# A nanobody against an actinomycete Rieske protein

A lone tryptophan stands out among the small hydrophobic residues and acidic side chains of our binding site. The target is a Rieske domain-containing protein from Actinomycetes, and the binder is a 122-residue nanobody.

Target: MAEPLPEQFVAVAAEDELWDGEMASYEIDGSEVLLLRLDGEYRAYNGECPHQSTPLVEGELDGYTLTCRTHEWSFDARTGAGLNPAMARLRRHEVRLSDGCVWVSRSEERGIRS

Starting nanobody: QVQLQESGGGLVQAGGSLRLSCAASGNISSINYMGWYRQAPGKERELVAGIFDNGVTIYADSVKGRFTISRDNAKNTVYLQMNSLKPEDTAVYYCAVRLRLGGRYRVGKDYWGQGTQVTVSS

Co-folded model of the target and the binder:
């Protein structure tokens, strides 16, 4: 797609807003969304830890491991898969780069596996 | 806690120009992004132009080369210069603002203005 549709996507940041290893949160339609950058690629997830809704942006991103501040649940930031506990997982939002900006889908992606 | 005041709309002939302004006031700490959106009757609201606090701008394809967004950080005001207007540009134009919520890495919801009508007659 050459350009994201505004009804489906929100322009949240300029493409150079984050460096690798950084994360930020945005409010989209009343929900918090976490945006992070790893290896030059942006990824977006629901911004609340699945355990008790602690904002993930207040946690730590160390390498590829995202750790929630409150109970130290951890996730693989590249995929959203739980590391501890392994059954937890983050819900994803689609990310597109267009016109020098990062666009994030309003809706979470449906689960594809399992 | 944020109020937006849009102005500059009106009726104009095709090929004409208008300049919209939107001033943000209230409890404003730091503005991350200001944008212009429009909605014609029976259509969904669409992005027209936006500008981030680092100066990066975005434009819808339909307005590139005709519209220019700018901001005055001292006045917390965003402008949209609309040239070569077409009847298809007829819509209610809305201003939107996003604030940084303490530090660089938390950004809040969009605040919206009440809208200003732009009507382009043929």
């Amino acid at each position: 797609m050459a350009e994201p549709l505004p009804e489906q996507f929100v322009a949240v940041a300029a493409e150079d807003e984050l460096w690798d290893g950084e994360m930020a949160s945005y409010e989209i339609d009343g929900s918090e969304v976490l945006l992070l950058r790893l290896d030059g690629e942006y990824r977006a997830y629901n911004g609340e830890c699945p355990h008790q809704s602690t904002p993930l942006v207040e946690g730590e991103l160390d390498g590829y491991t995202l750790t929630c501040r409150t109970h130290e649940w951890s996730f693989d930031a590249r995929t959203g898969a739980g590391l501890n506990p392994a059954m937890a997982r983050l819900r994803r939002h689609e990310v597109r780069l267009s016109d020098g900006c990062v666009w994030v889908s309003r809706s979470e992606e449906r689960g594809i596996r399992s | 806690q944020v109020q937006l005041q849009e102005s500059g709309g009106g009726l104009v002939q095709a090929g004409g120009s208008l300049r919209l302004s939107c001033a943000a006031s209230g409890n404003i700490s730091s503005i991350n992004y200001m944008g212009w959106y429009r909605q014609a009757p029976g259509k969904e609201r669409e992005l027209v132009a936006g500008i981030f606090d680092n100066g990066v701008t975005i434009y819808a394809d339909s307005v590139k080369g005709r519209f220019t967004i700018s901001r005055d950080n001292a006045k917390n005001t965003v402008y949209l210069q609309m040239n070569s207007l077409k009847p298809e540009d007829t819509a209610v134009y809305y201003c939107a603002v996003r604030l940084r919520l303490g530090g660089r890495y938390r950004v809040g919801k969009d605040y919206w203005g009440q809208g200003t009508q732009v009507t382009v007659s043929s």

The structures here are computed, and every effect on binding is a prediction drawn from them, with nothing measured. Residues are numbered sequentially along each chain, without an antibody numbering scheme.

## Trial 1: Arg98Phe

The binder's Arg98, in CDR3, hydrogen-bonds to the backbone of target Ala11. Would choosing phenylalanine give us a better binder than we have now?

No, the prediction is a far worse one. The variant has no reliable pose to inspect, but a phenyl ring cannot donate a hydrogen bond, which may explain the loss.

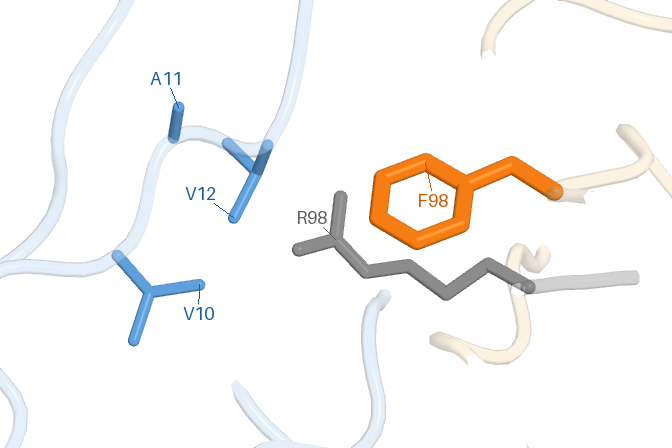
Arg98Phe, with the old side chain gray, the new one orange, and target Val10, Ala11 and Val12 blue. In every panel, a dashed line is a polar contact in that particular model; some don't hold up in repeat predictions, and the text doesn't count them.

## Trial 2: Phe52Tyr

In the binder's CDR2, Phe52 rests against target Ala11, Val12, Ala13 and Cys101. Does tyrosine make this a better binder?

No, it is predicted to be far worse, and its placement becomes uncertain. Tyrosine adds only a hydroxyl, so this largely nonpolar patch may lack either room or a partner for it.

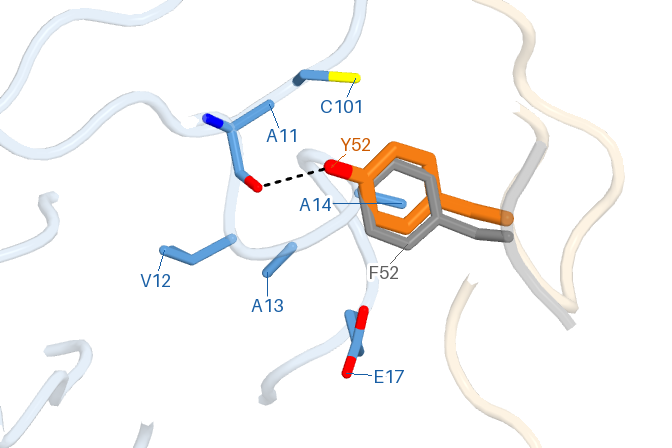
Phe52Tyr beside target Ala11 through Ala14, Glu17 and Cys101.

## Trial 3: Asn54Thr

Asn54, also in CDR2, hydrogen-bonds to target Asp16. What is the net effect of putting threonine here?

A large net loss in predicted binding. Thr54 only grazes target Ala14, and the binder shifts. The missing hydrogen bond may contribute, or a β-branched residue may suit the loop's shape poorly.

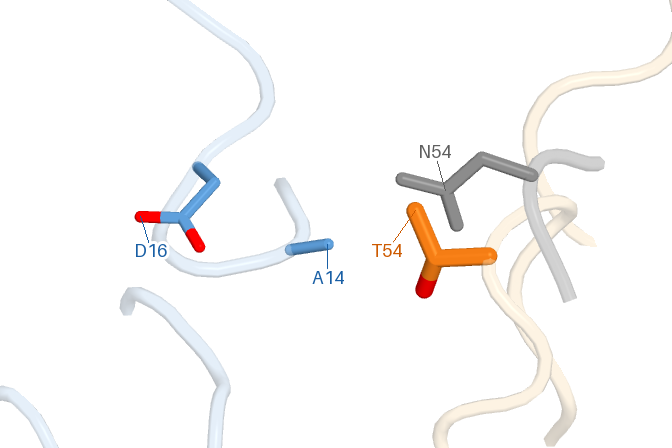
Asn54Thr with target Ala14 and Asp16.

## Trial 4: Arg100Ser

Arg100 in CDR3 forms a salt bridge with target Glu17. Is binding preserved, improved or reduced with serine?

Greatly reduced, by prediction, with no dependable pose. Serine is short and uncharged, so it probably leaves the glutamate without a useful partner.

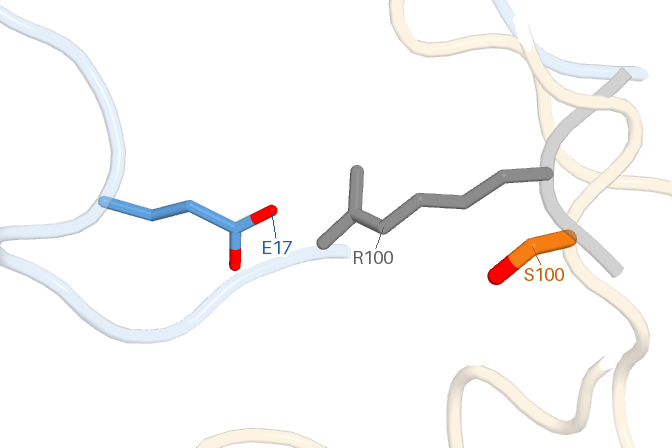
Arg100Ser with target Glu17.

## Trial 5: Tyr105Leu

Tyr105 in CDR3 lies against target Leu18, Glu22 and Ala24, hydrogen-bonds to that glutamate, and pairs backbone to backbone with target Ser25. Is the leucine variant a stronger binder than the best design so far?

Yes, it is predicted to be stronger, and we carry Tyr105Leu forward. Leu105 retains just the Ala24 packing and the Ser25 backbone bond, while binder Asp61 comes near the like-charged target Asp99. These contacts do not explain the gain, though they suggest that the ring and its hydroxyl are dispensable.

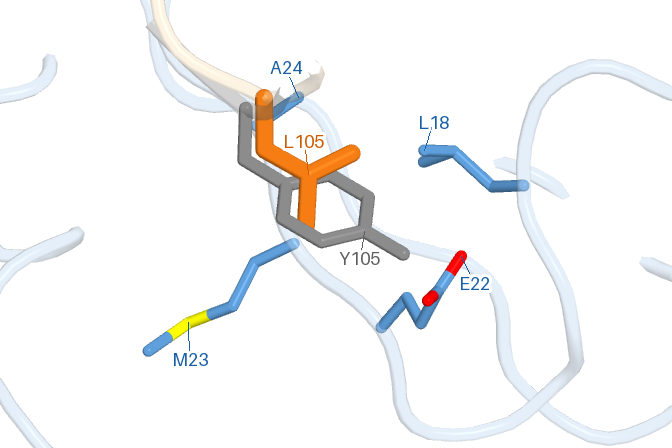
Tyr105Leu among target Leu18, Glu22, Met23 and Ala24.

## Trial 6: Lys109Pro

Lys109 in CDR3 leans on target Glu27. How should we rate proline in its place?

Most likely very harmful to binding, the prediction says. Pro109 makes no lasting target contact, and the pose moves. Binder Arg98 gains bonds to target Val12 and Glu17, and binder Val56 trades target Ala14 for Cys101, but binder Leu47 and Ile58 lose target Trp103 and Cys101, respectively. Proline's constrained backbone may redirect CDR3 and so disturb distant packing.

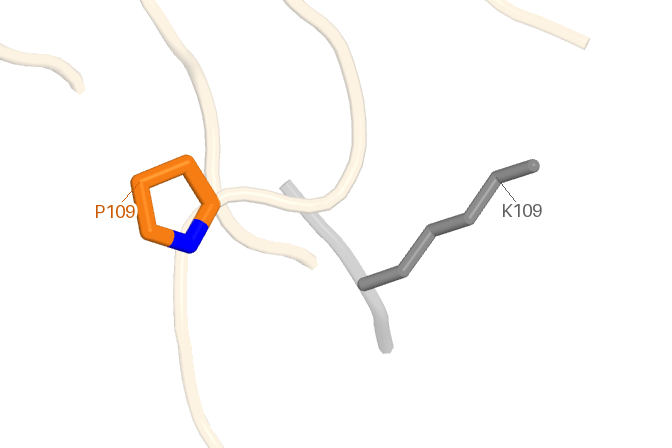
Lys109Pro, with the old binder laid onto the new pose and no target residue near enough to draw.

## Trial 7: Ile58Leu

Ile58 in CDR2 touches target Asp99, Cys101 and Trp103, the site's tryptophan. Would switching to leucine give us a better binder?

Yes, a better one is predicted, and Ile58Leu joins Tyr105Leu. Leu58 stays against Cys101 and Trp103 but leaves Asp99, and binder Asp61 is no longer close to that aspartate either. The different branching plausibly preserves hydrophobic packing while easing repulsion.

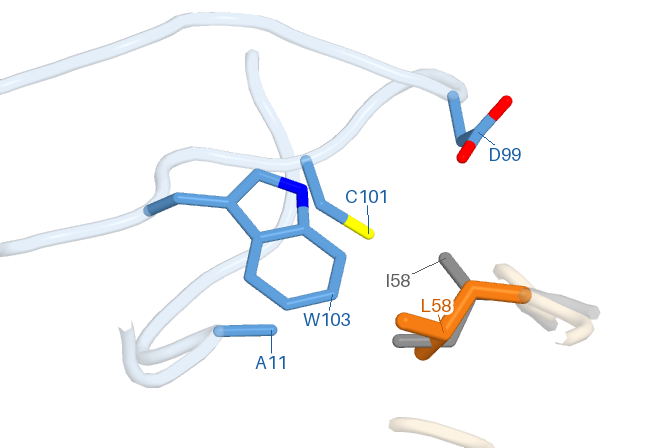
Ile58Leu with target Ala11, Asp99, Cys101 and Trp103.

## Trial 8: Thr57His

Thr57 in CDR2 just brushes target Asp99. Does histidine make the binder better?

No, its computed binding is far worse. His57 has no persistent contact with the target, and losing so light a touch hardly explains the result. The bulkier ring might unsettle the neighboring CDR2 residues.

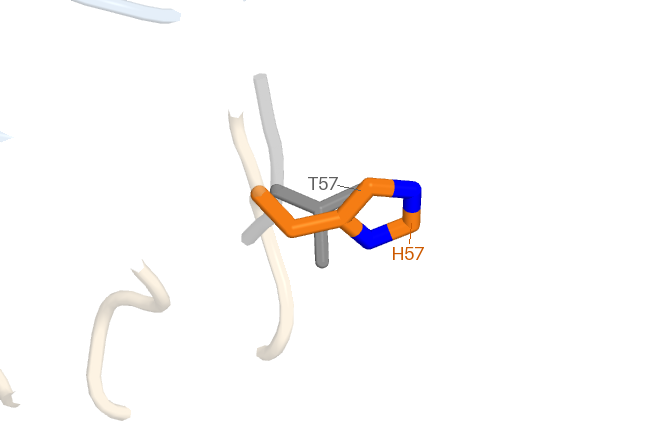
Thr57His, with no target residue close enough to show.

## Trial 9: Phe52Tyr

With both new leucines in place, binder Phe52 covers target Ala11, Val12, Ala13 and Cys101. What is the net effect of tyrosine in this setting?

A large loss in modelled binding, with no trustworthy pose. The substitutions elsewhere apparently do nothing to accommodate the hydroxyl.

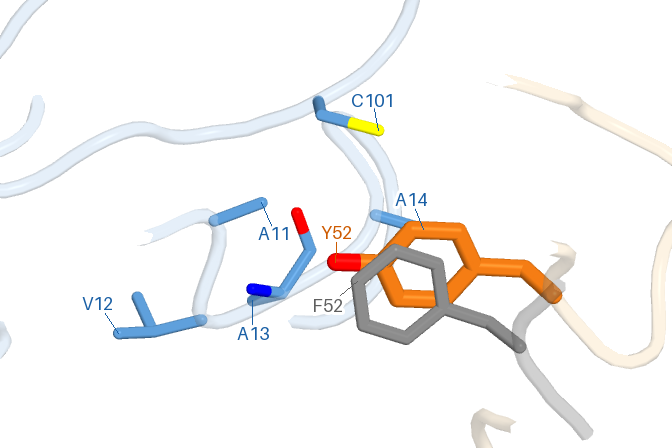
Phe52Tyr with target Ala11 through Ala14 and Cys101.

## Trial 10: Arg98Gly

Binder Arg98 still hydrogen-bonds to the backbone of target Ala11. Is binding preserved, improved or reduced when glycine removes the side chain?

Predicted binding is sharply reduced, and the binder cannot be placed with confidence. Since a large ring and no side chain both fare badly, the likely common cause is losing arginine's long polar reach.

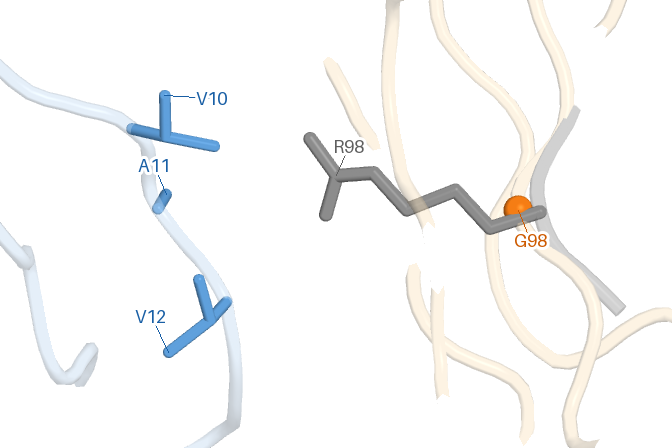
Arg98Gly laid onto the earlier design's pose, with target Val10, Ala11 and Val12.

## Trial 11: Arg106Tyr

In the best design so far, Arg106 of CDR3 hydrogen-bonds to target Ser25 and lies against target Val57. Is the tyrosine variant a stronger binder?

No, it is predicted to be much weaker, with no well-defined pose. In the starting design this arginine forms salt bridges with target Glu32 and Glu58, so a neutral ring may be a poor match for these acidic surroundings.

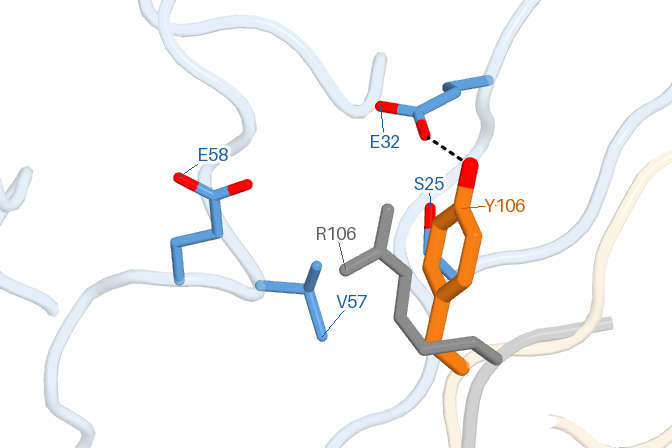
Arg106Tyr with target Ser25, Glu32, Val57 and Glu58.

## Trial 12: Arg106Pro

Take the same binder arginine, with its contacts to target Ser25 and Val57. How does proline rate?

Very harmful, most likely, judging by computed binding. Pro106 sits against target Glu17 and Tyr26 instead, and binder Asn32 gains a hydrogen bond to Glu17. Binder Phe52 and Arg98 leave target Ala11 for Ala14 and Val12, respectively, and binder Lys64 loses its salt bridge to target Asp99. Like tyrosine, proline removes the positive charge, and it may also distort the loop.

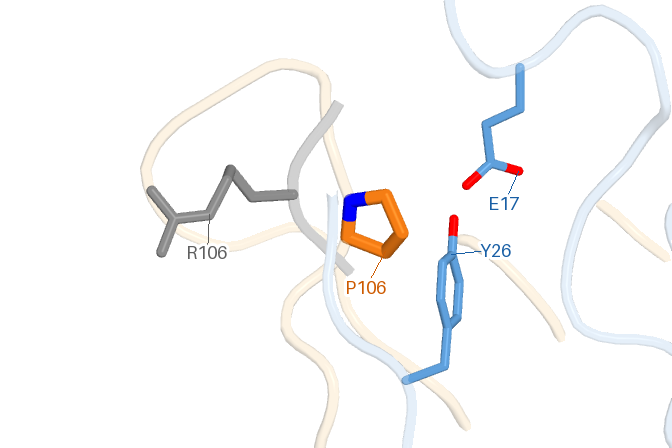
Arg106Pro with target Glu17 and Tyr26, the old binder laid onto the new pose.

## Trial 13: Lys109Asp

Binder Lys109 rests against target Glu27. Would reversing its charge with aspartate give us a better binder?

Yes, the prediction is a better binder, and we keep Lys109Asp along with the leucines. Asp109 contacts target Glu27 and Ile28 and hydrogen-bonds to the backbone of target Asp29 and Gly30. A short carboxylate is well suited to accepting bonds from backbone NH groups, which probably outweighs its closeness to the negative Glu27 and Asp29. Meanwhile binder Asn54 loses its bond to target Asp16, suggesting that this bond is not essential.

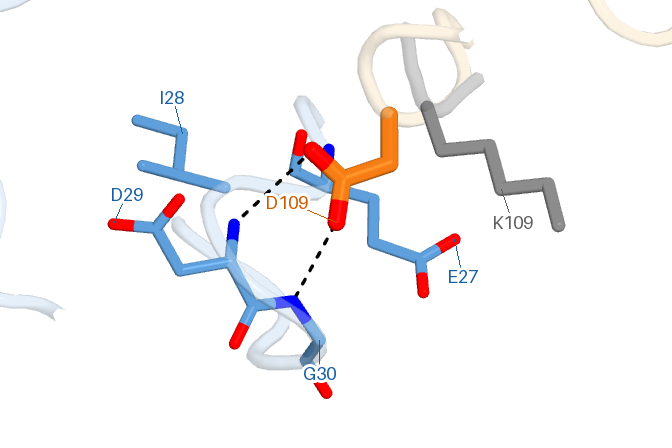
Lys109Asp beside target Glu27, Ile28, Asp29 and Gly30.

## Trial 14: Val107Leu

Val107 in CDR3 pairs its backbone with those of target Ser25 and Glu27 and nestles against target Tyr26. Does leucine make a better binder?

No, a worse one is predicted. Leu107 makes the same contacts, so they offer no explanation. Perhaps β-branched valine better supports the extended backbone that strand pairing requires.

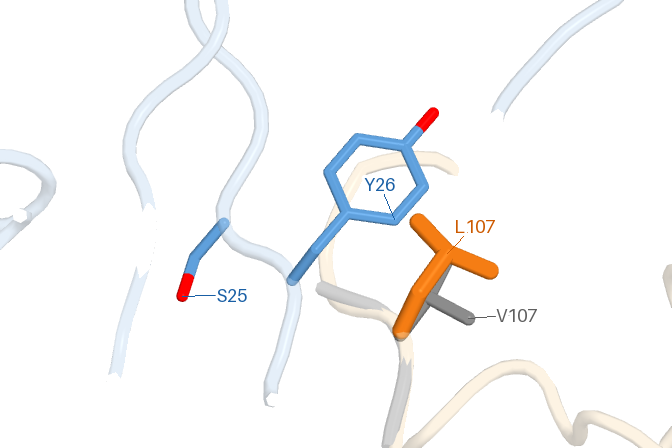
Val107Leu with target Ser25 and Tyr26.

## Trial 15: Phe52Tyr

In the Tyr105Leu + Ile58Leu + Lys109Asp binder, Phe52 lies over target Ala11, Val12, Ala13 and Cys101. What net effect does tyrosine have now?

A large predicted loss, and again an unresolved pose. The same result in three backgrounds points to a local problem with the hydroxyl.

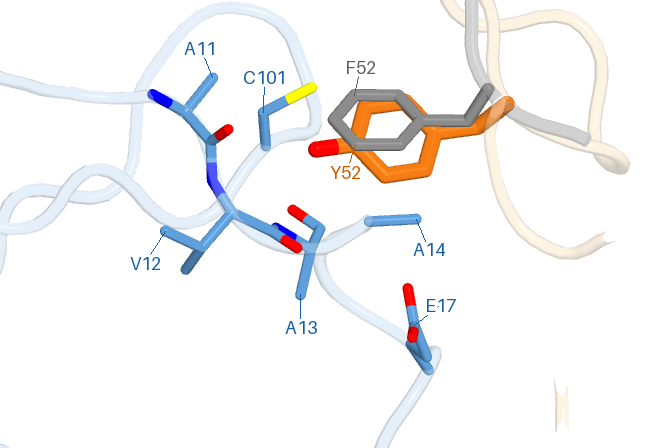
Phe52Tyr near target Ala11 through Ala14, Glu17 and Cys101.

## Trial 16: Phe52Ile

Isoleucine offers a nonpolar alternative to binder Phe52 on that same target patch. Is binding preserved, improved or reduced?

Modelled binding is greatly reduced, and no convincing pose emerges. Hydrophobicity alone seems insufficient. Taken with tyrosine, this suggests that the patch favors a broad, flat ring without a polar tip.

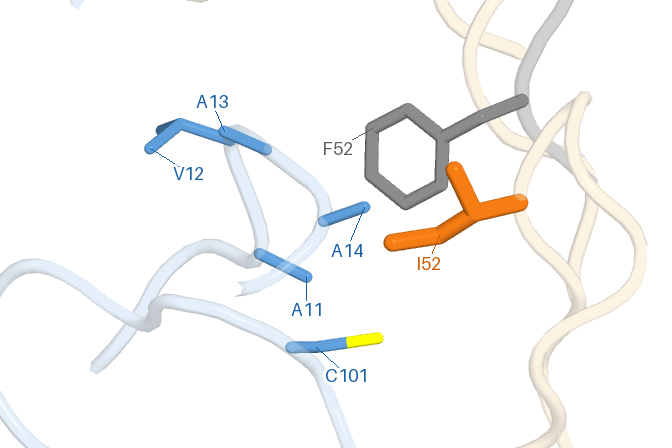
Phe52Ile with target Ala11 through Ala14 and Cys101.

## Trial 17: Thr57Val

Binder Thr57 makes only glancing contact with target Asp99. Is the similarly shaped valine variant stronger than the best design so far?

No, it is expected to be weaker. Val57 holds no steady contact with the target, binder Tyr37 now meets target Pro6, and binder Asp61 again approaches target Asp99. That repulsion may contribute. Valine and histidine also both lack threonine's hydroxyl, which might help organize CDR2.

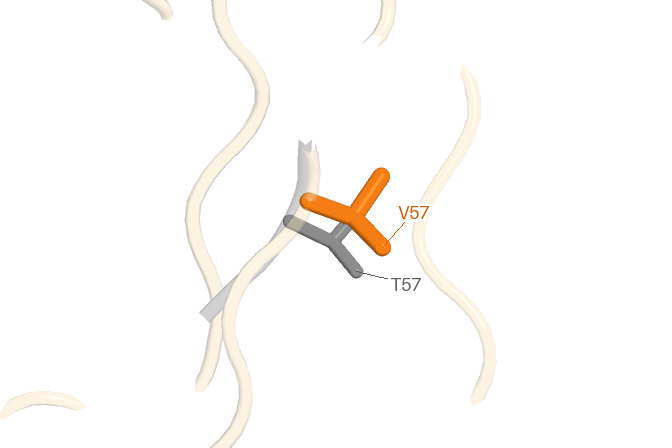
Thr57Val, with no target residue near enough to appear.

## Trial 18: Arg98Leu

Binder Arg98 reaches the backbone of target Ala11 through a hydrogen bond. How would you rate leucine there?

Most likely very harmful: predicted binding falls steeply, and the pose is uncertain. Like phenylalanine and glycine, leucine has neither a side-chain donor nor a positive charge, and either lack could be responsible.

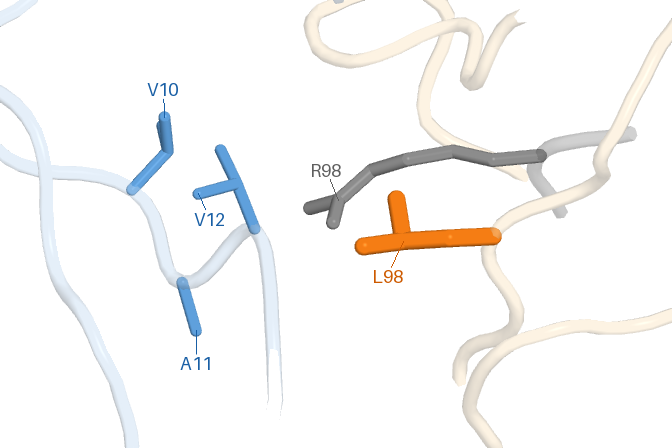
Arg98Leu with target Val10, Ala11 and Val12.

## The resulting design

The best design overall is Ile58Leu + Tyr105Leu + Lys109Asp. It is predicted to bind far better than the starting nanobody, and its interface is modelled with confidence.

Final nanobody: QVQLQESGGGLVQAGGSLRLSCAASGNISSINYMGWYRQAPGKERELVAGIFDNGVTLYADSVKGRFTISRDNAKNTVYLQMNSLKPEDTAVYYCAVRLRLGGRLRVGDDYWGQGTQVTVSS

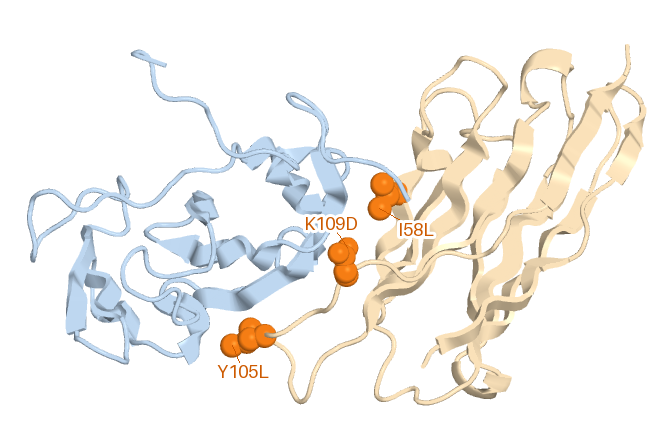
The whole final complex, with the target pale blue, the binder pale orange, and the side chains that differ from the start as orange spheres.

## What does this target want from a binder?

The predictions favor closely fitted nonpolar side chains over the target's Ala11 to Ala14 stretch, Cys101 and Trp103. The binder does best with phenylalanine at 52 and leucine at 58, while its Leu47 and Val56, neither of them varied, complete the packing.

They also favor arginines facing this acidic surface. Binder Arg98 reaches the backbone of target Ala11, binder Arg100 pairs with target Glu17, and binder Arg106 ends up against target Val57 and Glu58. Binder Arg104 and Lys64 add salt bridges to target Glu22 and Asp99, though their importance is untested.

From target Ala24 to Gly30, backbone recognition appears central. The favored binder residues are leucine at 105 and valine at 107, which pair with the target's strand, and aspartate at 109, which bonds to the backbone of the following loop despite the acids nearby.

In the binder, the predictions argue against tyrosine or isoleucine at 52, giving up the arginines at 98, 100 or 106, proline at 106 or 109, and leucine at 107. They also favor keeping Asn54 and Thr57, even though neither makes much contact with the target in the final model.